The target is a transglycosylase from Clostridiaceae.

Target sequence: MKVICDNCKREFEMSQDKLKEKYLGAMYTEVCYECPYCNQKHLVCVMNTKCRKLKRRIKIKSLRKFKNTNDMDKVLADKDIDNIQKEFKKEMNRINGK

Starting nanobody, numbered sequentially along the chain: QVQLQESGGGLVQAGGSLRLSCAASGGTISTYLLAWFRQAPGKAREFAAGITDDGDYTDYEDSVKGRFTISRDNAKNTMYLQMNSLKPEDTAVYYCAARESDVYTGQSPYSAKPYWGKGTQVTVSS

Here is the predicted structure of the unmutated complex.
């Protein structure tokens, strides 16, 4: 995904591996990235404990999806993951005002 | 495109050890879920071990649990499989596989199918 830094106006490629998480206290974690040119910190979102647990559930189920040997099991796994992703998105939107 | 290449296979006596490596090129795998599969002669390819992108969770097939250890080094863009106490039934072609996590795939319902390596032969003699 391409982003433009609103501090230095330079464009760069942003990917999941550049996201940083920082505990804020009171069970909240911020998700941010830094501009590679000017080091400006950019807030992406905040996660609460529920969001972190949902994210972990998605990762574990995604790993287990490797084990599926037939098309029906793959479809059921995708549906299960999709339902958790919807709940994750709903909670993220709720706490970040979206 | 991410390309995966296995190494470290070979012939080993029963009870011995091998360490397999899976090096990635053409992109970083640091956000990818990784796994080892194996395919014995005349059998379907089966899951052996898997590891999450941050390494926090691992999973193993029951037949290898306690003997095999999956690990990853994201700085080297590489995954490993340490295989100890090898048995003749561990004889197989071992494949590495990579898949993006589904945490954010609601943004892309066409998330890429897993990337597969070409495989490395492991032969365990009696």
């Amino acid at each position: 995904m391409k982003v433009i830094c609103d501090n230095c106006k330079r464009e760069f490629e942003m990917s999941q591996d550049k996201l940083k998480e920082k505990y804020l206290g009171a069970m909240y974690t911020e998700v941010c990235y830094e501009c590679p040119y000017c080091n400006q910190k950019h807030l992406v979102c905040v996660m609460n404990t529920k969001c972190r647990k949902l994210k972990r559930r998605i990762k574990i189920k995604s790993l287990r999806k490797f084990k599926n040997t037939n098309d029906m099991d793959k479809v059921l796994a995708d549906k299960d993951i999709d339902n958790i992703q919807k709940e994750f998105k709903k909670e993220m939107n709720r706490i970040n005002g979206k | 495109q991410v390309q995966l290449q296995e190494s470290g296979g070979g012939l080993v006596q029963a009870g011995g050890s091998l360490r397999l490596s899976c090096a990635a090129s053409g992109g970083t795998i640091s956000t990818y879920l990784l796994a080892w599969f194996r395919q014995a002669p005349g059998k379907a390819r089966e899951f052996a071990a898997g590891i999450t992108d941050d390494g926090d969770y691992t999973d193993y097939e029951d037949s290898v649990k306690g003997r095999f250890t999956i690990s990853r080094d994201n700085a080297k863009n590489t995954m490993y499989l340490q295989m100890n106490s090898l048995k003749p039934e561990d004889t197989a072609v071992y494949y590495c596989a990579a898949r993006e996590s589904d945490v954010y795939t609601g943004q892309s319902p066409y998330s890429a199918k897993p990337y597969w390596g070409k495989g490395t032969q492991v032969t365990v003699s009696s």

All structures and binding effects described here are predictions, and none has been measured.

The first trial gives the binder histidine in place of Thr31, tryptophan in place of both Ile51 and Thr52, and glutamate in place of Val103. Predicted affinity falls sharply. The variant has no reliable pose, so its contacts are unknown. Val103 originally lies against target Lys55, Ile58, Lys59 and Phe88, and a charge may be costly in that partly hydrophobic site despite the nearby lysines.

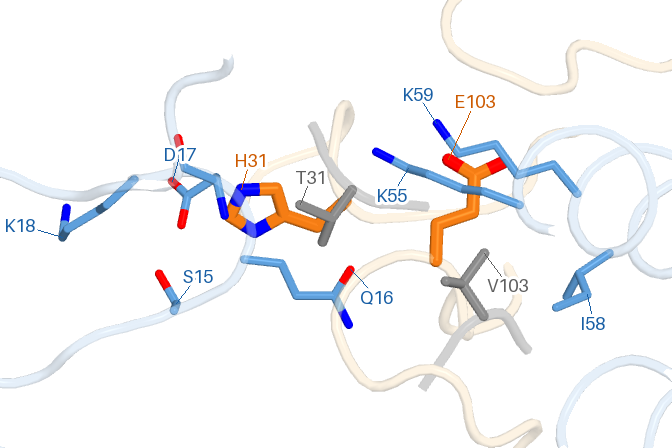
Glutamate in place of Val103 and histidine in place of Thr31, overlaid on the earlier pose near target Gln16 and Ile58, with old side chains gray, new ones orange and target residues blue. Dashes in these pictures mark polar contacts in a single prediction; the text follows the consensus of the predictions, so the two can differ.

Trial 2 puts glutamate in place of both Thr28 and Asp54, valine in place of Leu34 and lysine in place of Arg99. The set is predicted to be neutral, and the starting design is retained. Glu54 gives up a salt bridge to target Lys59 and approaches the like-charged target Glu21. Lys99 preserves packing with target Phe66, and binder Asp56 gains a backbone hydrogen bond to target Arg56, which may offset the loss.

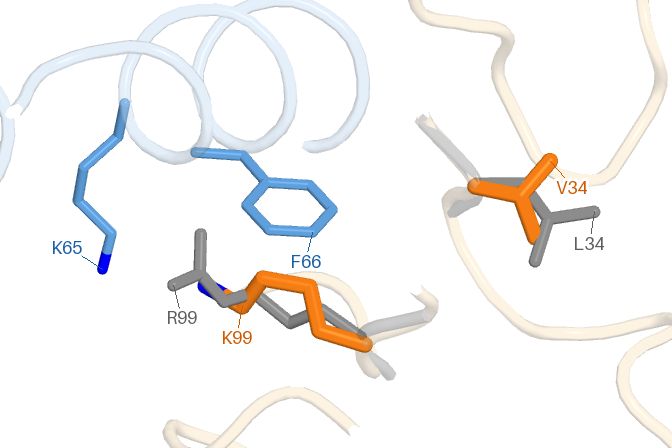
Lysine in place of Arg99 and valine in place of Leu34, with target Lys65 and Phe66.

Trial 3 combines lysine in place of Leu33, arginine in place of Leu34, aspartate in place of Tyr57 and tyrosine in place of Arg99. It is predicted to be strongly deleterious. No dependable complex emerges. Binder Leu33 and Tyr57 both cover target Leu63 in the starting design, and charged replacements probably suit that nonpolar surface poorly.

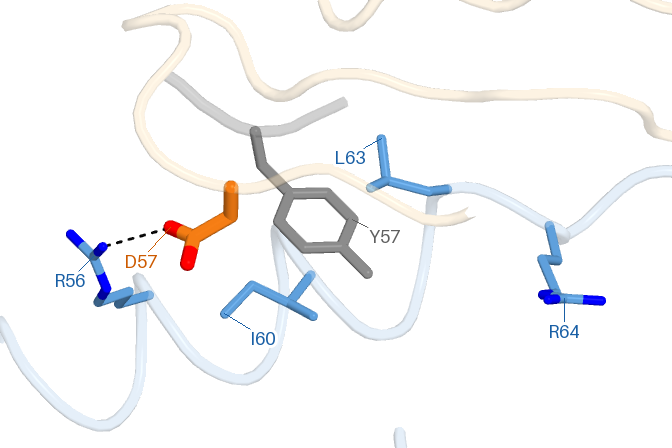
Aspartate in place of Tyr57, with target Ile60, Leu63 and Arg64.

With alanine in place of Leu34, phenylalanine in place of Ile51, lysine in place of Tyr57 and asparagine in place of Asp59, trial 4 underperforms badly in silico. Its pose is uncertain. Losing the salt bridge from Asp59 to target Lys67 and bringing a positive charge toward target Arg64 could both contribute.

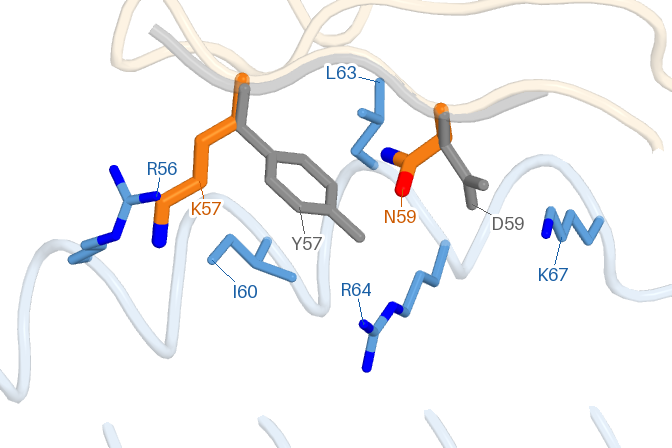
Lysine in place of Tyr57 and asparagine in place of Asp59, overlaid on the earlier pose near target Arg64 and Lys67.

Trial 5 introduces asparagine in place of Thr28, phenylalanine in place of Leu34, proline in place of Ile51 and aspartate in place of Gly106. These substitutions are expected to reduce affinity greatly. The original residues only graze the target and the variant cannot be placed reliably, so contacts do not explain the result. Proline might disturb the strand leading into CDR2.

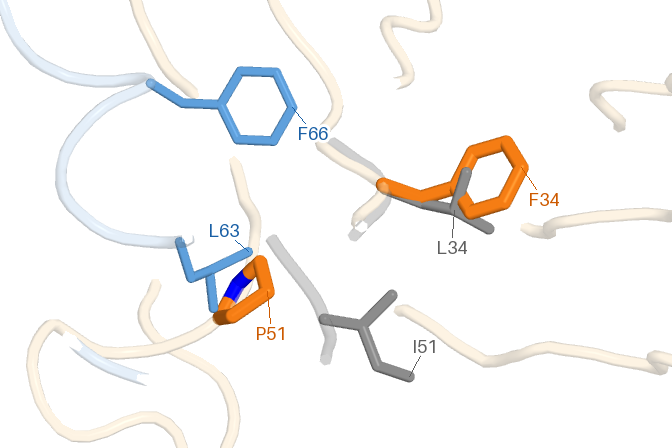
Proline in place of Ile51 and phenylalanine in place of Leu34, overlaid on the earlier pose near target Leu63 and Phe66.

In trial 6, the binder has alanine in place of Leu34, proline in place of Thr52, asparagine in place of Asp59 and leucine in place of Arg99. Predicted affinity drops steeply. The binding mode is unresolved, but possible causes include removing the acid that pairs with target Lys67, altering the packing around target Phe66 and constraining CDR2 with proline.

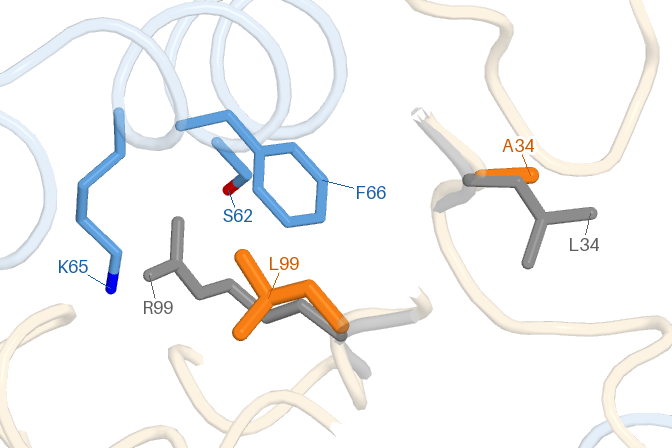
Leucine in place of Arg99 and alanine in place of Leu34, overlaid on the earlier pose near target Lys65 and Phe66.

Trial 7 uses glycine in place of Leu33, alanine in place of Asp59, and phenylalanine in place of both Tyr57 and Tyr104. The combination is predicted to be harmful. The binder shifts, and Phe104 meets target Leu19 instead of Gln16. Gly33 offers almost no packing, Phe57 lacks the hydroxyl to bond with target Arg64, and salt bridges from binder positions 54 and 59 disappear. These losses apparently outweigh new contacts with target Arg64.

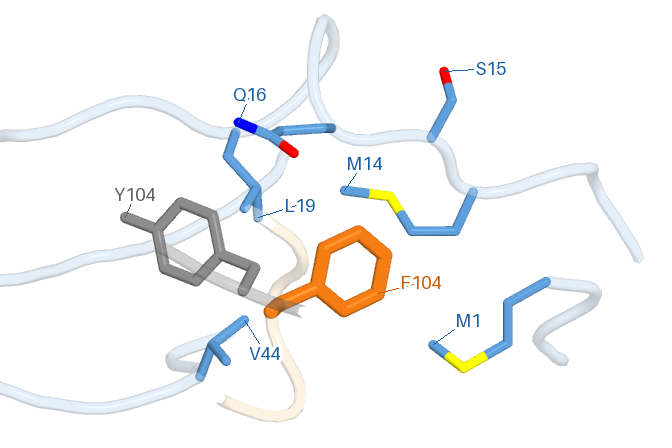
Phenylalanine in place of Tyr104, with target Gln16 and Leu19.

Trial 8 puts arginine in place of Ser30 and isoleucine in place of Val103. Predicted affinity rises, and this becomes the best design so far. Where serine scarcely reaches the target, Arg30 hydrogen-bonds to the backbone of target Asp17 and Leu19. Ile103 stays against target Lys55, Ile58 and Phe88, while its backbone bonds to target Gln16 and Gln85. Arginine's reach and isoleucine's larger nonpolar surface may both help, but their effects are not separated.

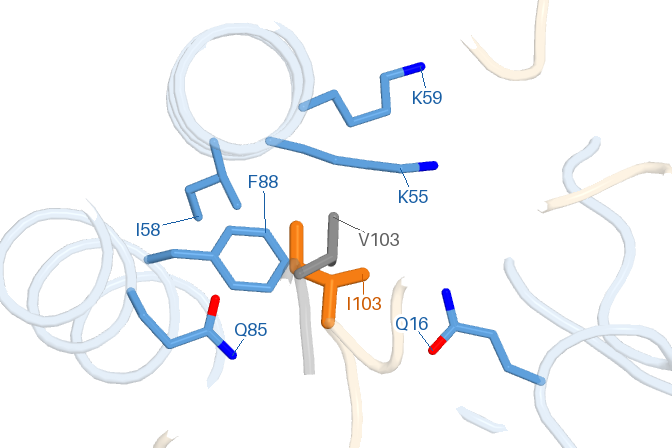
Isoleucine in place of Val103, with target Lys55, Ile58 and Phe88.

Trial 9 adds proline in place of Asp102 and phenylalanine in place of Tyr104. The pair is predicted to be harmless but brings no gain, and is not kept. Pro102 exchanges a backbone hydrogen bond to target Gln16 for packing against target Ile58. Phe104 still meets target Lys55 and Phe88 but loses hydrogen bonds to target Glu21 and Lys55. New packing may roughly balance the lost contacts.

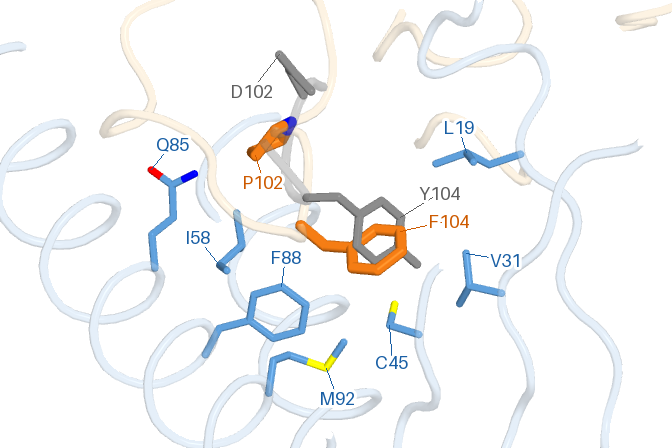
Phenylalanine in place of Tyr104 and proline in place of Asp102, with target Ile58 and Phe88.

Phenylalanine in place of Arg30 and isoleucine in place of Leu33, in trial 10, are predicted to be very harmful. Phe30 rests on target Asp17 but cannot reproduce arginine's hydrogen bonds to the target backbone, a plausible cost. Ile33 extends its contacts to target Lys59 and Phe66, while binder Ile103 loses touch with target Ile58.

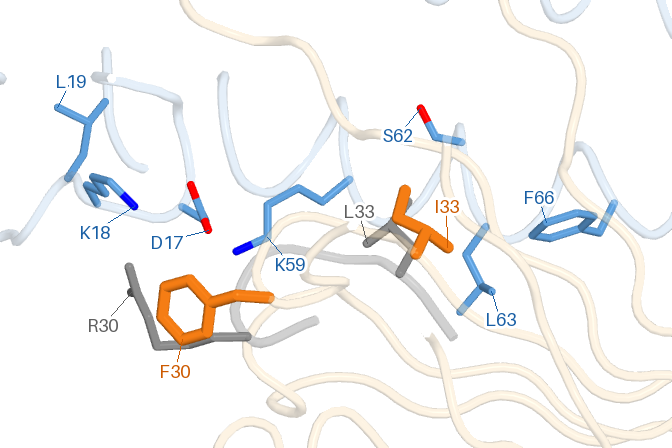
Isoleucine in place of Leu33 and phenylalanine in place of Arg30, with target Asp17, Ser62 and Leu63.

Trial 11 carries asparagine in place of Leu33, isoleucine in place of Leu34, tyrosine in place of Asp59 and phenylalanine in place of Tyr110. It underperforms the best design so far in silico. Asn33 packs only against target Leu63, and Phe110 leaves target Ile58 and Ser62 for a patch around Asp78 and Ile81. Tyr59 turns a salt bridge to target Lys67 into a hydrogen bond, although binder Glu61 now pairs with that lysine. No single cause stands out.

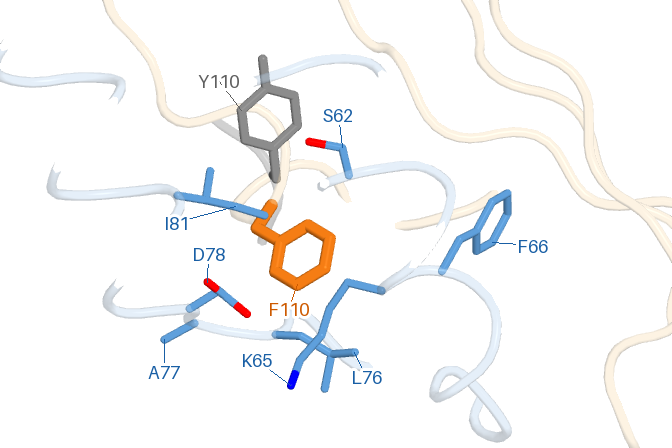
Phenylalanine in place of Tyr110, with target Lys65, Asp78 and Ile81.

Trial 12 has phenylalanine in place of Leu33 and lysine in place of Ile103, and is expected to reduce affinity. Lys103 abandons target Lys55, Ile58 and Phe88 and lies against target Gln16, suggesting that a cation fits this hydrophobic, lysine-flanked site poorly. Phe33 covers more of the target helix, but binder Tyr57 loses contact with target Leu63, perhaps through crowding.

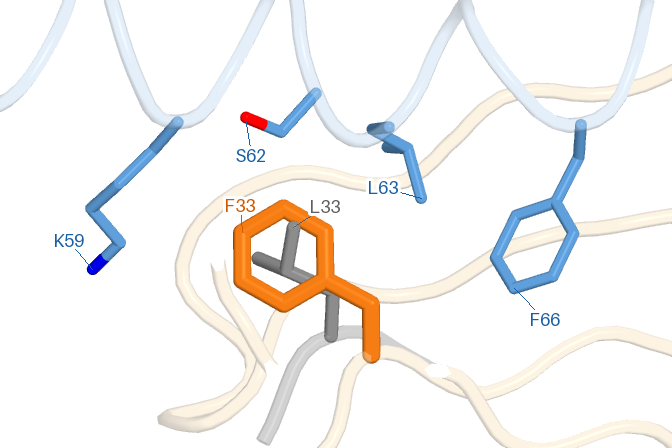
Phenylalanine in place of Leu33, with target Lys59, Ser62, Leu63 and Phe66.

Serine in place of Asp53 and histidine in place of Tyr110 make up trial 13. Predicted affinity falls. The small, uncharged Ser53 forfeits the salt bridge and packing with target Lys59. His110 gains a hydrogen bond to target Asp82 but leaves target Ile58 and Ser62. Either loss could account for the decline.

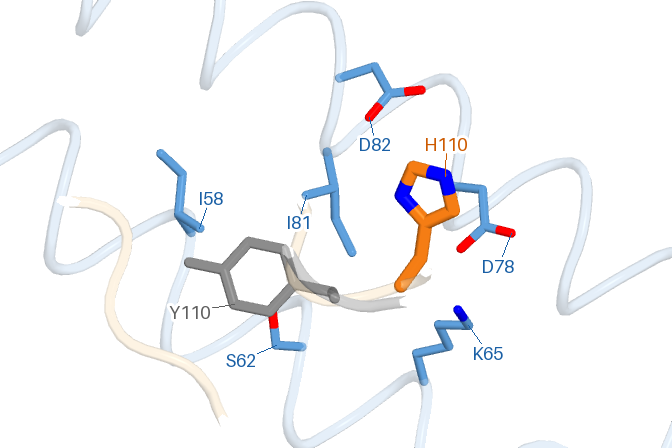
Histidine in place of Tyr110, with target Lys65, Asp78 and Asp82.

Trial 14 brings proline in place of Arg30, aspartate in place of Leu34, glutamine in place of Asp56 and serine in place of Gly106. The set is predicted to be highly deleterious. The binder moves, losing hydrogen bonds from position 30 to target Asp17 and Leu19 and from position 106 to target Gln85 and Lys89. Gln56 cannot form a salt bridge with target Arg56, and binder Asp54 takes over that pairing at the expense of target Lys59. The rearranged contacts seem a poor replacement.

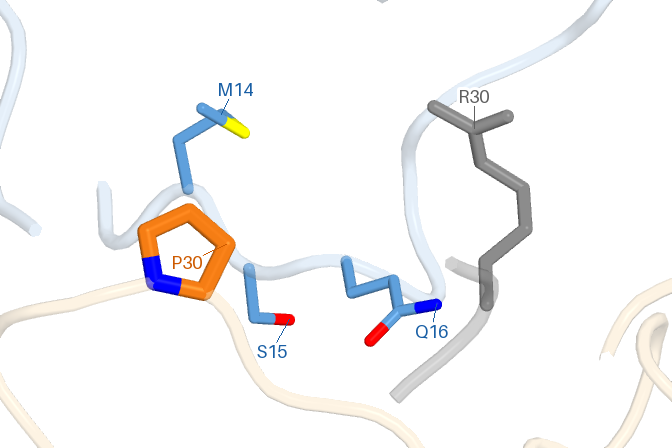
Proline in place of Arg30, with target Met14, Ser15 and Gln16.

Trial 15 puts leucine in place of both Arg30 and Ile103, tyrosine in place of Leu33 and histidine in place of Arg99. A large fall in affinity is predicted. Leu30 loses the hydrogen bonds to the target backbone, and Leu103 no longer reaches target Phe88, so shape may matter there as well as hydrophobicity. Binder Tyr57 also loses its bond to target Arg64. Broader packing by Tyr33 and removal of a positive charge near target Lys65 apparently do not compensate.

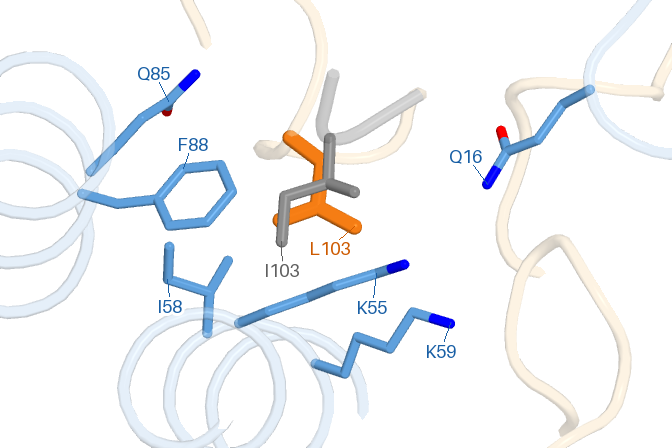
Leucine in place of Ile103, with target Lys55, Ile58 and Phe88.

Trial 16 combines asparagine in place of both Leu33 and Ser101, threonine in place of Ser108 and proline in place of Ser111. It outperforms the best design so far in silico, and all four substitutions carry forward. Asn33 hydrogen-bonds to target Ser62 while staying against target Leu63. Asn101 trades a bond to target Gln16 for one to the backbone of target Lys59. These polar contacts with the helix may outweigh the bond to target Asp82 that Thr108 gives up, while Pro111 remains peripheral. Asn33 also appears in trial 11, so it does not ensure a gain.

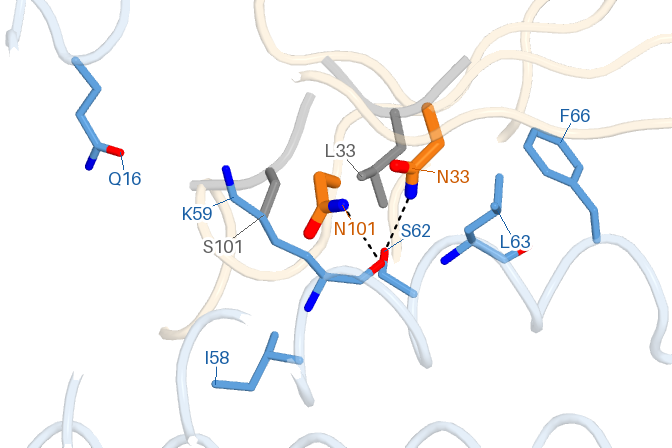
Asparagine in place of both Leu33 and Ser101, with target Lys59, Ser62 and Leu63.

In trial 17, phenylalanine in place of Tyr104 and tyrosine in place of Gln107 are predicted to be deleterious. Phe104 moves from target Gln16 to the hydrophobic target residues Leu19, Val31 and Phe88, but Tyr107 finds no stable partner. Binder Asp53 and Arg99 lose packing with target Lys59 and Lys65, respectively, which may tip the balance.

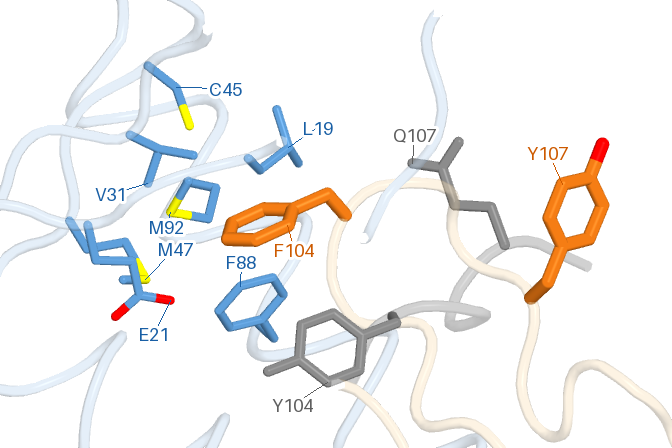
Phenylalanine in place of Tyr104 and tyrosine in place of Gln107, with target Leu19, Val31 and Phe88.

Trial 18 pairs asparagine in place of Tyr57 with arginine in place of Pro114. Predicted affinity falls far below that of the best design so far. The shorter Asn57 still meets target Ile60 but loses the ring's packing against target Leu63 and the hydrogen bond to target Arg64. Arg114 rests on target Phe66, which proline only grazes, while binder Phe47 loses contact with that residue. The binder also shifts, breaking the hydrogen bonds from its Asn33 and Asn101 to the target helix. Loss of the tyrosine's support or crowding around target Phe66 could be responsible.

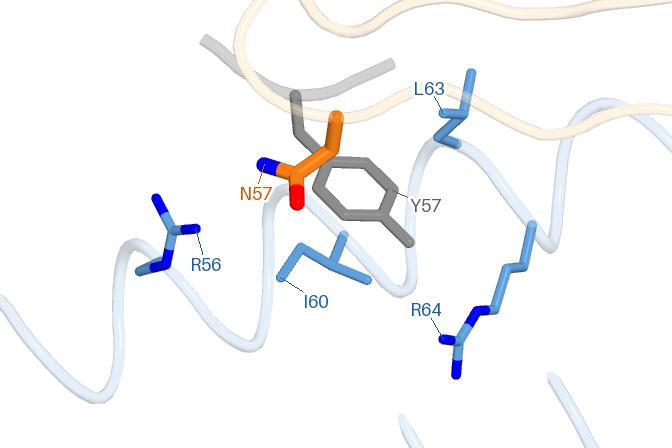
Asparagine in place of Tyr57, with target Ile60, Leu63 and Arg64.

Trial 19 introduces methionine in place of Leu34, proline in place of Asp102, phenylalanine in place of Tyr104 and tyrosine in place of Gln107. The set is predicted to be beneficial and is kept. Pro102 gives up hydrogen bonds to target Ser62 and a salt bridge to target Lys65, and packs against target Ile58 and Gln85. Phe104 reaches target Leu19, Val31 and Phe88, while Tyr107 now lies across target Met1, Met14, Ser15, Gln16 and Leu19. The reversal from trial 17 must involve Pro102, Met34 or both. Because Met34 hardly meets the target, a reasonable inference is that proline shapes CDR3 so that both rings can engage.

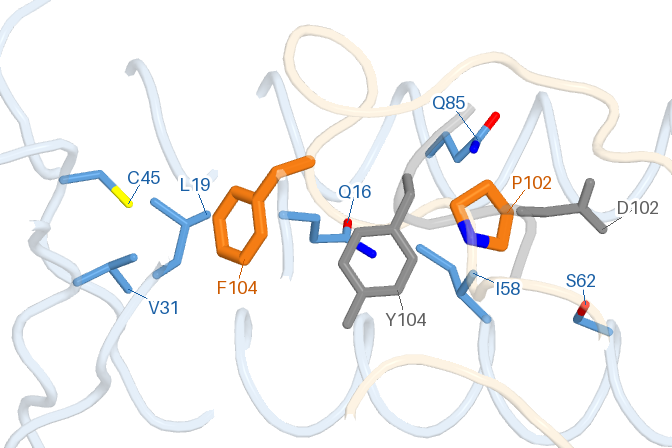
Proline in place of Asp102 and phenylalanine in place of Tyr104, with target Leu19, Val31, Ile58 and Gln85.

The trial 19 design is the best overall, combining the substitutions of trials 8, 16 and 19. It far outperforms the starting design in silico, and its interface is predicted with confidence.

Final sequence: QVQLQESGGGLVQAGGSLRLSCAASGGTIRTYNMAWFRQAPGKAREFAAGITDDGDYTDYEDSVKGRFTISRDNAKNTMYLQMNSLKPEDTAVYYCAARENPIFTGYTPYPAKPYWGKGTQVTVSS

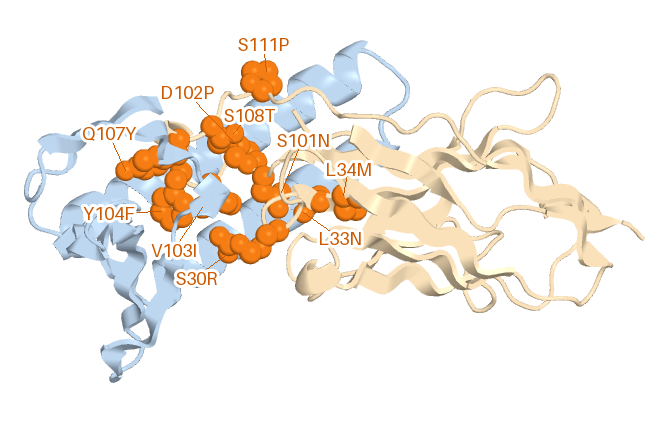
The final complex, with the target pale blue, the binder pale orange and side chains that differ from the start as orange spheres.

The predictions favor a binder that meets the target's basic helix with acidic side chains: Asp53, Asp54, Asp56 and Asp59 face target Arg56, Lys59 and Lys67. Aromatic residues cover the nonpolar parts of that helix, with binder Phe37 and Phe47 against target Phe66, and binder Tyr57 against target Ile60 and Leu63 while bonding to Arg64. At binder position 30 the preference is for a long hydrogen-bond donor, arginine, that reaches the target backbone. Compact amides fit at binder positions 33 and 101. Further along CDR3, the predictions favor a beta-branched hydrophobic residue at 103, against target Ile58 and Phe88, and Pro102 together with Phe104 and Tyr107, whose rings cover the patch around target Leu19.

The predictions disfavor a charge at binder position 103, removal of the acids at 53, 56 or 59, and replacement of Tyr57 or Arg30. Variants with bulky rings at binder position 33 also fare poorly despite broader packing. Every trial changes several residues at once, so these preferences are better supported as combinations than as rules for single positions.